# Replacements in an antibody Fv against a ketosteroid isomerase-like protein

The target was a ketosteroid isomerase-like protein from Pseudomonadota: MSTENNKALVAEFFAHFKRKDVQKALDMMSDDATWWIGGKPELFPMCGLKSKAEMGAILNELVPGTEDGLAITPSGMIAEGNKVACEAESYGVLGNGRVYNNEYHFLVELRDGKITAVKEYLDTMHTADVLKG

The starting Fv, with each chain numbered sequentially, was: VH: QVQLVQSGAEVKKPGASVKVSCKASGYTSIFAYLHWVRQAPGQGLEWMGWIYPPTAYSNFAQIFQGRVTLTRDTSISTAYMDLNRLKSDDTAVYYCARRQSRFFTKSPDDPGVWGAGTTVTVSS VL: DIQMTQSPSSLSASVGDRVTITCQASQDISNYLNWYQQQPGKAPKLLIYDATNLQTGVPSRFSGSGSGTDFTFTISSLQPEDIGTYYCQQYYSLSTFGGGTKLEIK

Predicted complex (target, then binder):
């Protein structure tokens, strides 16, 4: 699996969030894929290890929560073996004038053209402030 | 406490359209989905679609795509369901139901609030 | 669309009996499942949200369990006022109701 193909898959995966194509993004993940969100549970209850279905539920709520999709824009990628490290920013306009504009590091593992694991590191204070009503 | 007040009963001819309104009153978190559900006489509940009023984003059961439109007017806290090309088997009670987002808020508002229903009768 | 298979379609039980109703989803829906009671001529009433959580004001004899694809709703000791039709609803992706379970008292 070429590292450039893996970077392209990660970019395509995030492009689906802007397009409001949650099911197409989920279809790029293996059935047993996991998604870990960084944070301390007593401070940031949304954090921790999610199954594909659990993360799918989050995405199925997040997309309707934005006026024009959630843009996750990579600013740089480094790939080695079956892993892609991706720096990114998000942009999403929420109802009632709020803007979700986070900064991330994602570690994405791939196998056979499918995402098998995501580790998401983000500004948890921004998420708690903006997404929690 | 949130209440959902629906518009009154309607009698329609086949081929017509109907517009049912659903007004929220009381304390209302903006982070809630509004579902539309119908029930034909003697039948179960049939989900039609939802709208997320803060963004007007909506989605529908496959069998209703192309026939149903969901809209809202946030200035008067009112959502609307339009169903076109009515047939006799569209005769049903039409409910709106509020479900609070799990993701955007953990508000203690009642996540299961339903309107009382609007009877739509389609007959020749 | 996710299919929800609810069993049984009807049920007759005596006051004091334990009643069990099941729903099966056609795909993993995590815990994005609600249980409702509908009495004749009334709108549905939420009893259990997110598979296991008792709605405020609902008696503790009602409970829900399960996650993923298999879900169970239980009335530990049936009371006369518990008659009606019970529905599960998934809201993981779009939404879908089960076919309903009509509960009657013998």
């Amino acid at each position: 699996m070429s590292t450039e193909n893996n970077k392209a898959l990660v970019a395509e995966f995030f492009a689906h969030f802007k397009r409001k194509d949650v099911q197409k993004a989920l279809d790029m993940m293996s059935d047993d894929a996991t998604w870990w969100i960084g944070g301390k549970p007593e401070l940031f209850p949304m954090c921790g290890l999610k199954s594909k279905a659990e993360m799918g539920a989050i995405l199925n709520e997040l997309v309707p929560g934005t006026e024009d999709g959630l843009a996750i824009t990579p600013s740089g990628m480094i790939a080695e073996g079956n892993k892609v490290a991706c720096e990114a920013e998000s942009y999403g306009v929420l109802g009632n004038g709020r803007v979700y504009n986070n900064e991330y590091h994602f570690l994405v593992e791939l196998r056979d053209g499918k995402i098998t694991a995501v580790k998401e590191y983000l500004d948890t204070m921004h998420t708690a402030d903006v997404l929690k009503g | 406490q949130v209440q959902l007040v629906q518009s009154g009963a309607e009698v329609k001819k086949p081929g017509a359209s109907v517009k049912v309104s659903c007004k929220a009153s009381g304390y209302t978190s903006i982070f809630a989905y509004l579902h539309w559900v119908r029930q034909a006489p003697g039948q179960g509940l049939e989900w039609m679609g939802w709208i997320y009023p803060p963004t007007a984003y909506s989605n529908f059961a496959q069998i209703f795509q192309g026939r149903v439109t969901l809209t809202r007017d946030t200035s008067i806290s009112t959502a609307y369901m339009d169903l076109n090309r009515l047939k006799s088997d569209d005769t049903a009670v039409y409910y709106c139901a509020r479900r609070q987002s799990r993701f955007f808020t953990k508000s203690p508002d009642d996540p299961g609030v339903w309107g009382a229903g609007t009877t739509v009768t389609v007959s020749s | 669309d996710i299919q929800m298979t609810q069993s049984p379609s009807s049920l007759s039980a005596s006051v004091g009996d334990r009643v069990t109703i099941t729903c099966q989803a056609s795909q993993d829906i995590s815990n994005y499942l609600n249980w409702y009671q509908q009495q004749p001529g009334k709108a549905p009433k939420l009893l259990i949200y997110d598979a296991t959580n008792l709605q405020t004001g609902v008696p503790s004899r009602f409970s829900g369990s399960g996650s993923g694809t298999d879900f169970t709703f239980t009335i530990s000791s049936l009371q006369p006022e518990d008659i009606g039709t019970y529905y599960c609803q998934q809201y993981y992706s779009l939404s879908t109701f089960g076919g309903g379970t009509k509960l009657e008292i013998k």

All structures and binding outcomes here were predicted, with no affinity measurements behind them.

## The first two heavy-chain loops

Round one made the replacement H:Y33H in CDR-H1, and computed binding went down sharply. (H: and L: mark the antibody's heavy and light chains; target residues have no prefix.) The tyrosine had rested against E61 and hydrogen-bonded to its backbone. Histidine may have been too short to do the same, but the variant could not be placed reliably.

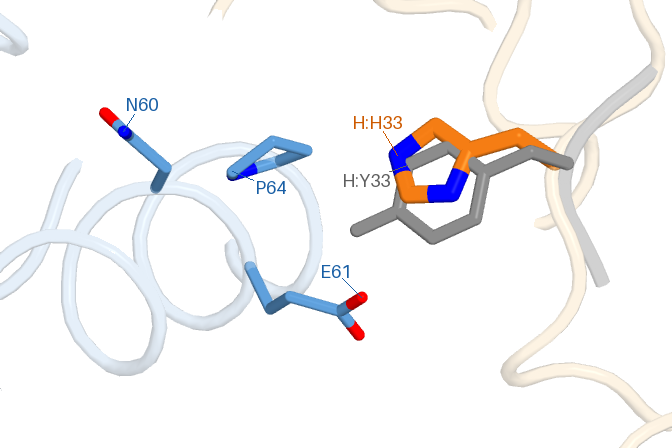
H:Y33H overlaid on the parent pose near N60, E61 and P64, with the old side chain gray, the new one orange and target residues blue. Dashes in these pictures mark polar contacts in a single prediction; the description keeps to bonds found in a majority of the models.

Next came H:Y52F in CDR-H2, which the calculation disfavored. The tyrosine had no consistent partner, whereas phenylalanine, lacking the hydroxyl, met P45 and M46 in a different pose. Those new hydrophobic contacts did not by themselves explain the loss.

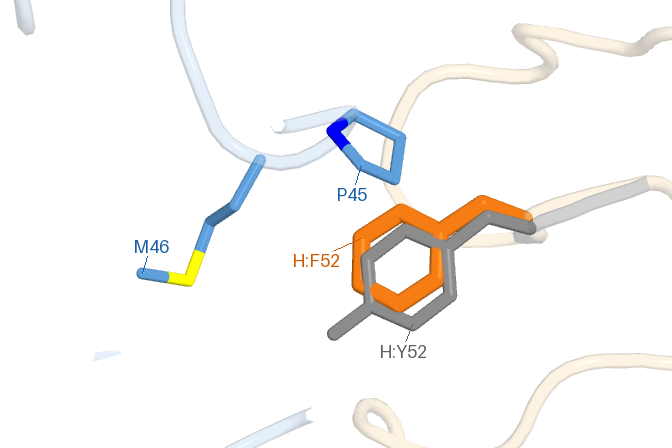
H:Y52F beside P45 and M46, with the parent overlaid on the new pose.

## The third loop of each chain

Over in CDR-L3, L:Y92L was predicted to be strongly deleterious. The tyrosine had lain along a target helix at A53, G56 and A57, hydrogen-bonding to the backbone of A53 while its own backbone bonded to N60. Leucine yielded no trustworthy arrangement, suggesting that hydrophobicity alone was not enough.

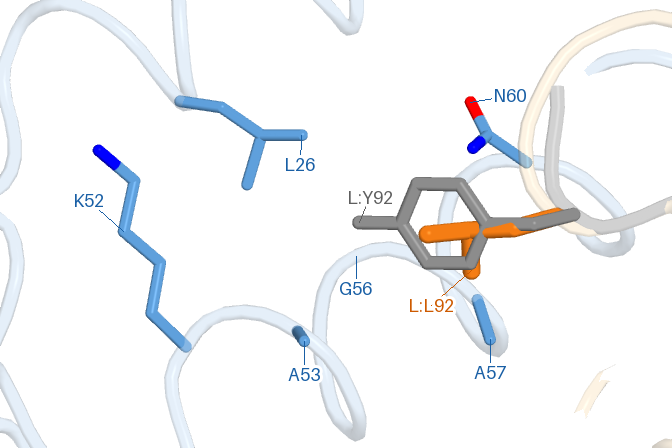
L:Y92L overlaid on the parent pose near A53, G56, A57 and N60.

Round four tried H:F103L in CDR-H3, and predicted affinity was higher. Phenylalanine had touched I58 and E61. Leucine settled against E61, L62 and L131 and added a hydrogen bond from its backbone to E61, while H:K106 reached K132. The smaller, branched side chain probably let the loop seat more closely. H:F103L entered the parent sequence, the running best on which later rounds were built.

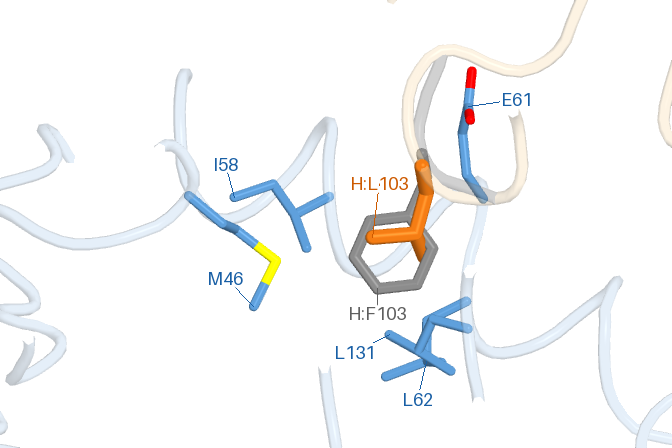
H:F103L among M46, I58, E61, L62 and L131.

Back on the light chain, L:Y92M came out far behind this parent in the prediction. The pose shifted, and methionine only grazed K132, giving up the tyrosine's helix contacts. H:F31 gained L131, but H:T55 lost G65, T66 and E67. A flexible side chain apparently could not stand in for the flat ring.

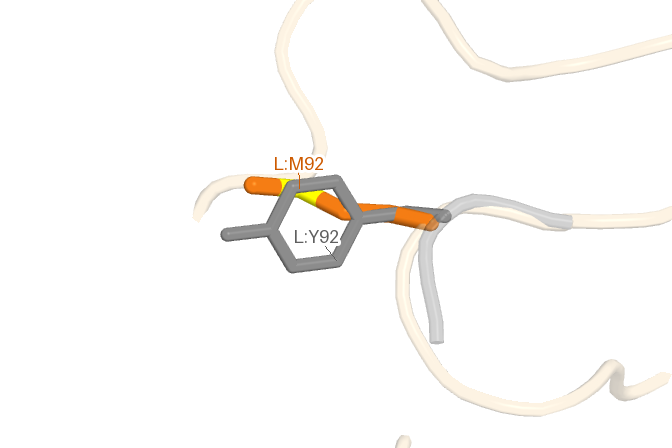
L:Y92M with the parent overlaid on the new pose and no target residue near enough to draw.

## CDR-H2 and neighboring CDR-H1

With H:T55H in CDR-H2, computed binding dropped steeply. Threonine had hydrogen-bonded to the backbone of P64 and touched G65, T66 and E67. Histidine bonded instead to the backbones of G65, V93, L94 and G95, and H:Y33, H:Y52 and H:Y57 gained contacts too. However, H:Y57 left P64, H:F104 left L62 and H:K106 left K132. Perhaps the new hydrogen bonds, which had to compete with water, could not repay that lost packing.

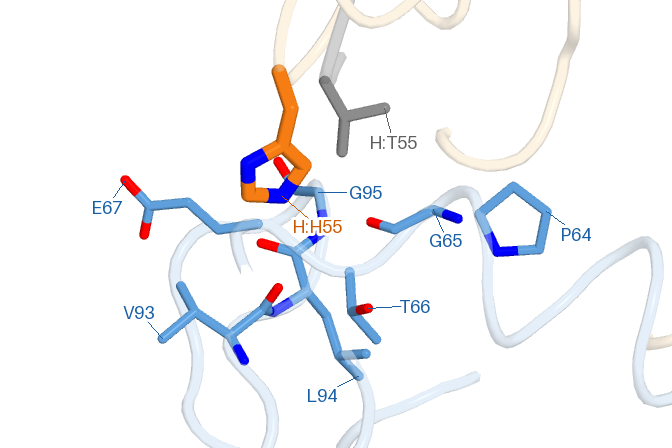
H:T55H with target residues P64 to E67 and V93 to G95.

Round seven, H:Y57D in the same loop, was heavily disfavored by the calculation. Tyrosine had leaned on P64, a familiar pairing of an aromatic ring with proline. With the short, charged aspartate, no dependable complex emerged, plausibly because that nonpolar surface was gone.

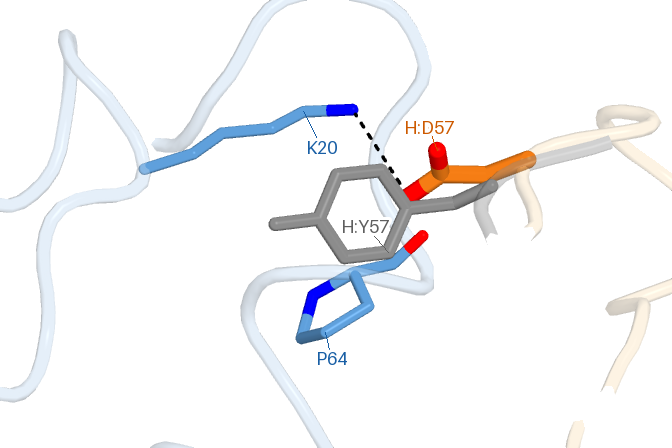
H:Y57D near K20 and P64.

Still in CDR-H2, H:P54K came out ahead in the prediction. Proline had touched G95, and the longer lysine reached N96 and G97. Meanwhile H:Y52 picked up G95 and H:F104 picked up E61 and N96, although H:T55 let go of G65, T66 and E67. Extra reach or a freer backbone could have been responsible, since no salt bridge appeared for the lysine. The parent sequence now carried both H:P54K and H:F103L.

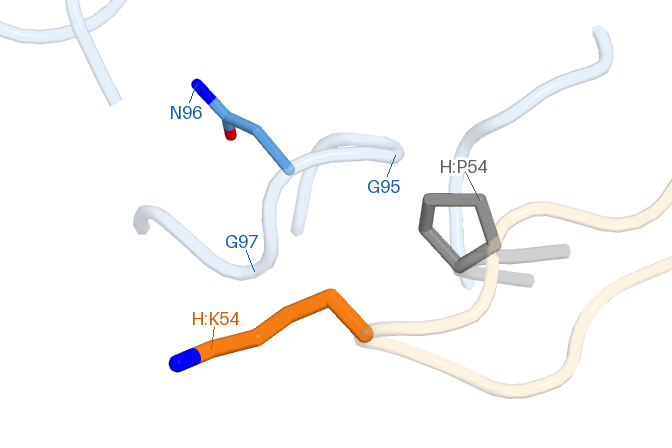
H:P54K beside G95, N96 and G97.

Round nine repeated H:Y52F on the new parent, and this time it was predicted to be neutral. Tyrosine had contacted G65 and G95; phenylalanine contacted G95 and N96, and H:Y33 gained packing against E61. The hydroxyl seemed dispensable here. Recall that the same replacement was disfavored earlier, so its effect evidently depended on the surrounding sequence.

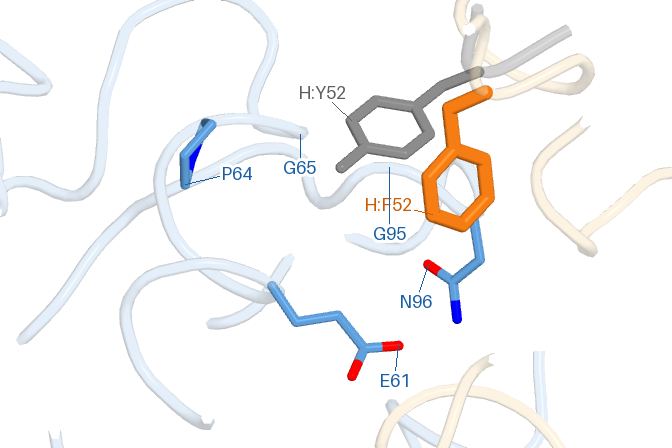
H:Y52F among E61, P64, G65, G95 and N96.

In CDR-H1, H:I30T left computed binding about where it was. Neither the hydrophobic isoleucine nor the more polar threonine kept a lasting contact with the target, which likely explained the indifference. The parent sequence kept its isoleucine.

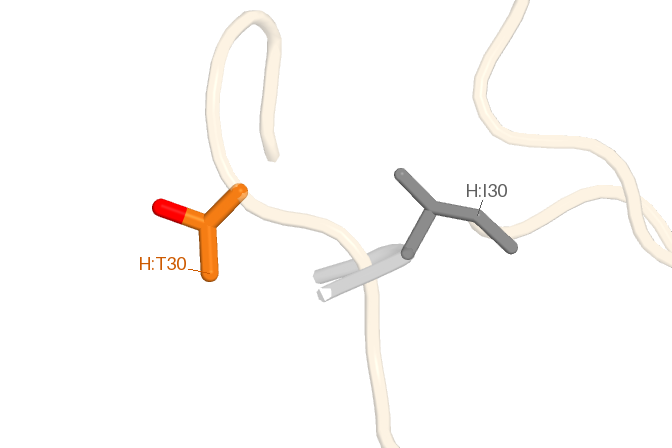
H:I30T with the parent overlaid on the new pose and no target residue within drawing range.

## CDR-H3 and CDR-L3

Round eleven brought H:R102I to CDR-H3, and predicted affinity was much lower. Both residues hydrogen-bonded to E61 through their backbones, and isoleucine even added contacts with A57 and I58. Elsewhere, L:S30 gained A53 and H:F104 lost E61. These changes did not account for so large a drop.

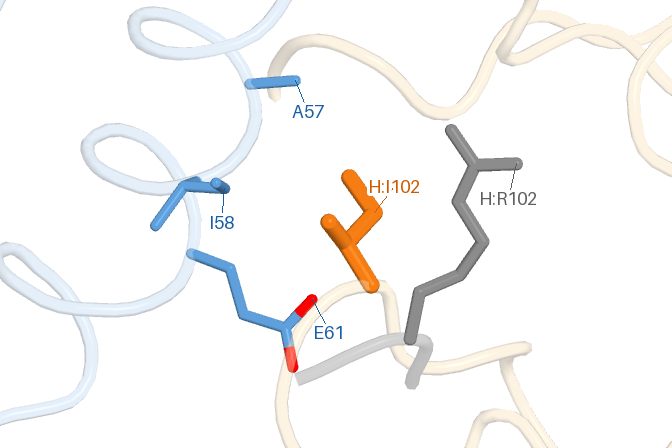
H:R102I next to A57, I58 and E61.

Next door, H:S101N was predicted to be deleterious. Serine had hydrogen-bonded to E61, whereas asparagine bonded to that residue's backbone. H:L103 lost its own bond to E61 and its contact with L131, and H:K54 lost N96, despite new contacts for H:W50, H:F104 and L:Y32. The bulkier amide may have disturbed a close fit around the glutamate.

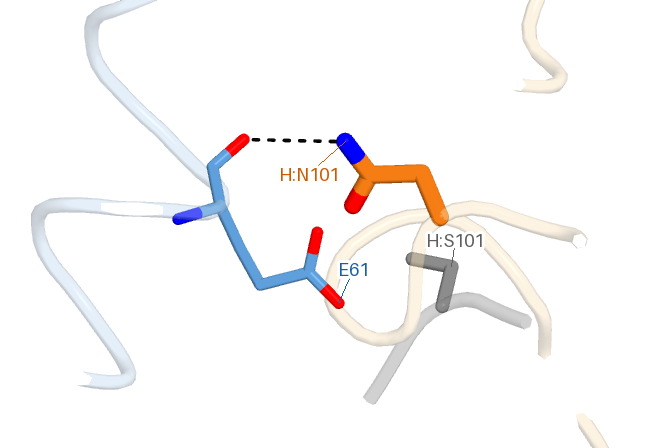
H:S101N beside E61.

L:Y92N in CDR-L3 sent computed binding down a long way. In the parent, tyrosine still covered A53, G56 and A57, with its backbone bonded to N60, but the asparagine variant found no convincing placement. As with leucine and methionine, the likely problem was the missing ring, which suited the shallow surface left by alanine and glycine.

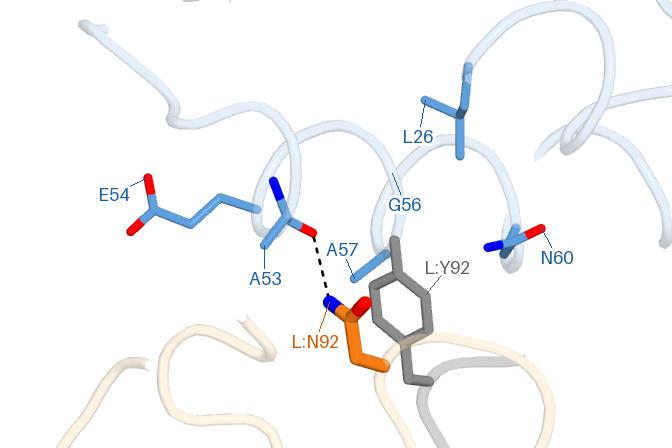
L:Y92N near A53, G56, A57 and N60.

For H:T105S in CDR-H3, the calculation showed no clear preference. Threonine had only brushed L131 and K132, and serine, a methyl group smaller, made no stable contact. H:F104 lost E61 here too, so that loss alone was an unlikely explanation for round eleven. The parent sequence stayed as it was.

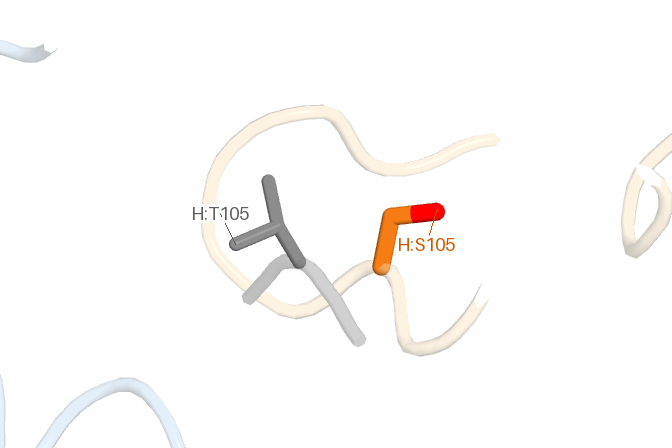
H:T105S, with no target residue close enough to show.

## The interface as a whole

The best design carried H:F103L and H:P54K, and its sequence was: VH: QVQLVQSGAEVKKPGASVKVSCKASGYTSIFAYLHWVRQAPGQGLEWMGWIYPKTAYSNFAQIFQGRVTLTRDTSISTAYMDLNRLKSDDTAVYYCARRQSRLFTKSPDDPGVWGAGTTVTVSS VL: DIQMTQSPSSLSASVGDRVTITCQASQDISNYLNWYQQQPGKAPKLLIYDATNLQTGVPSRFSGSGSGTDFTFTISSLQPEDIGTYYCQQYYSLSTFGGGTKLEIK

It came out far ahead of the start in the prediction, although its interface was modelled with only moderate confidence.

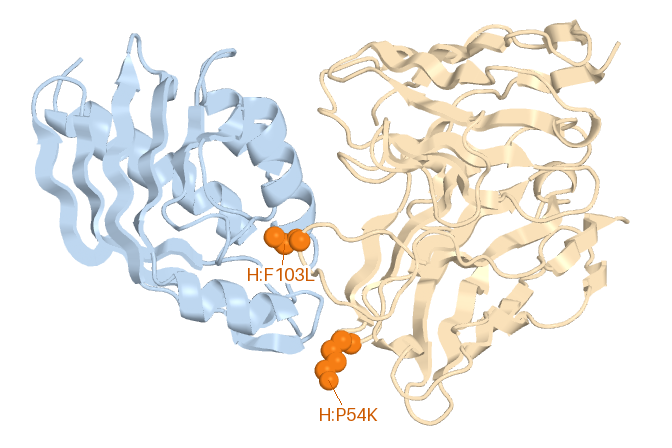
The final complex, with the target pale blue, the binder pale orange and the side chains from H:P54K and H:F103L as orange spheres.

So what did the predictions favor against this target? At the center, CDR-H3 surrounded E61, with a salt bridge from H:R99, a hydrogen bond from the small H:S101, and backbone bonds from H:R102 and H:L103. Leucine was preferred to phenylalanine at H:103, where it met L62 and L131, with the aromatic H:F104 alongside on L94, N96 and L131.

Around that center, the calculations favored tyrosine at L:92 against the target helix, at H:57 against P64, and at H:33, which ended up bonded to the backbone of N96. Lysine was preferred to proline at H:54, beside N96 and G97. H:30 and H:105 tolerated the replacements tried, while H:52 accepted phenylalanine only in the later parent.

The predictions argued against swapping the tyrosines at L:92, H:57 and H:33 for smaller or nonaromatic residues, enlarging H:T55 or H:S101, and putting isoleucine at H:102, even where a replacement offered new contacts.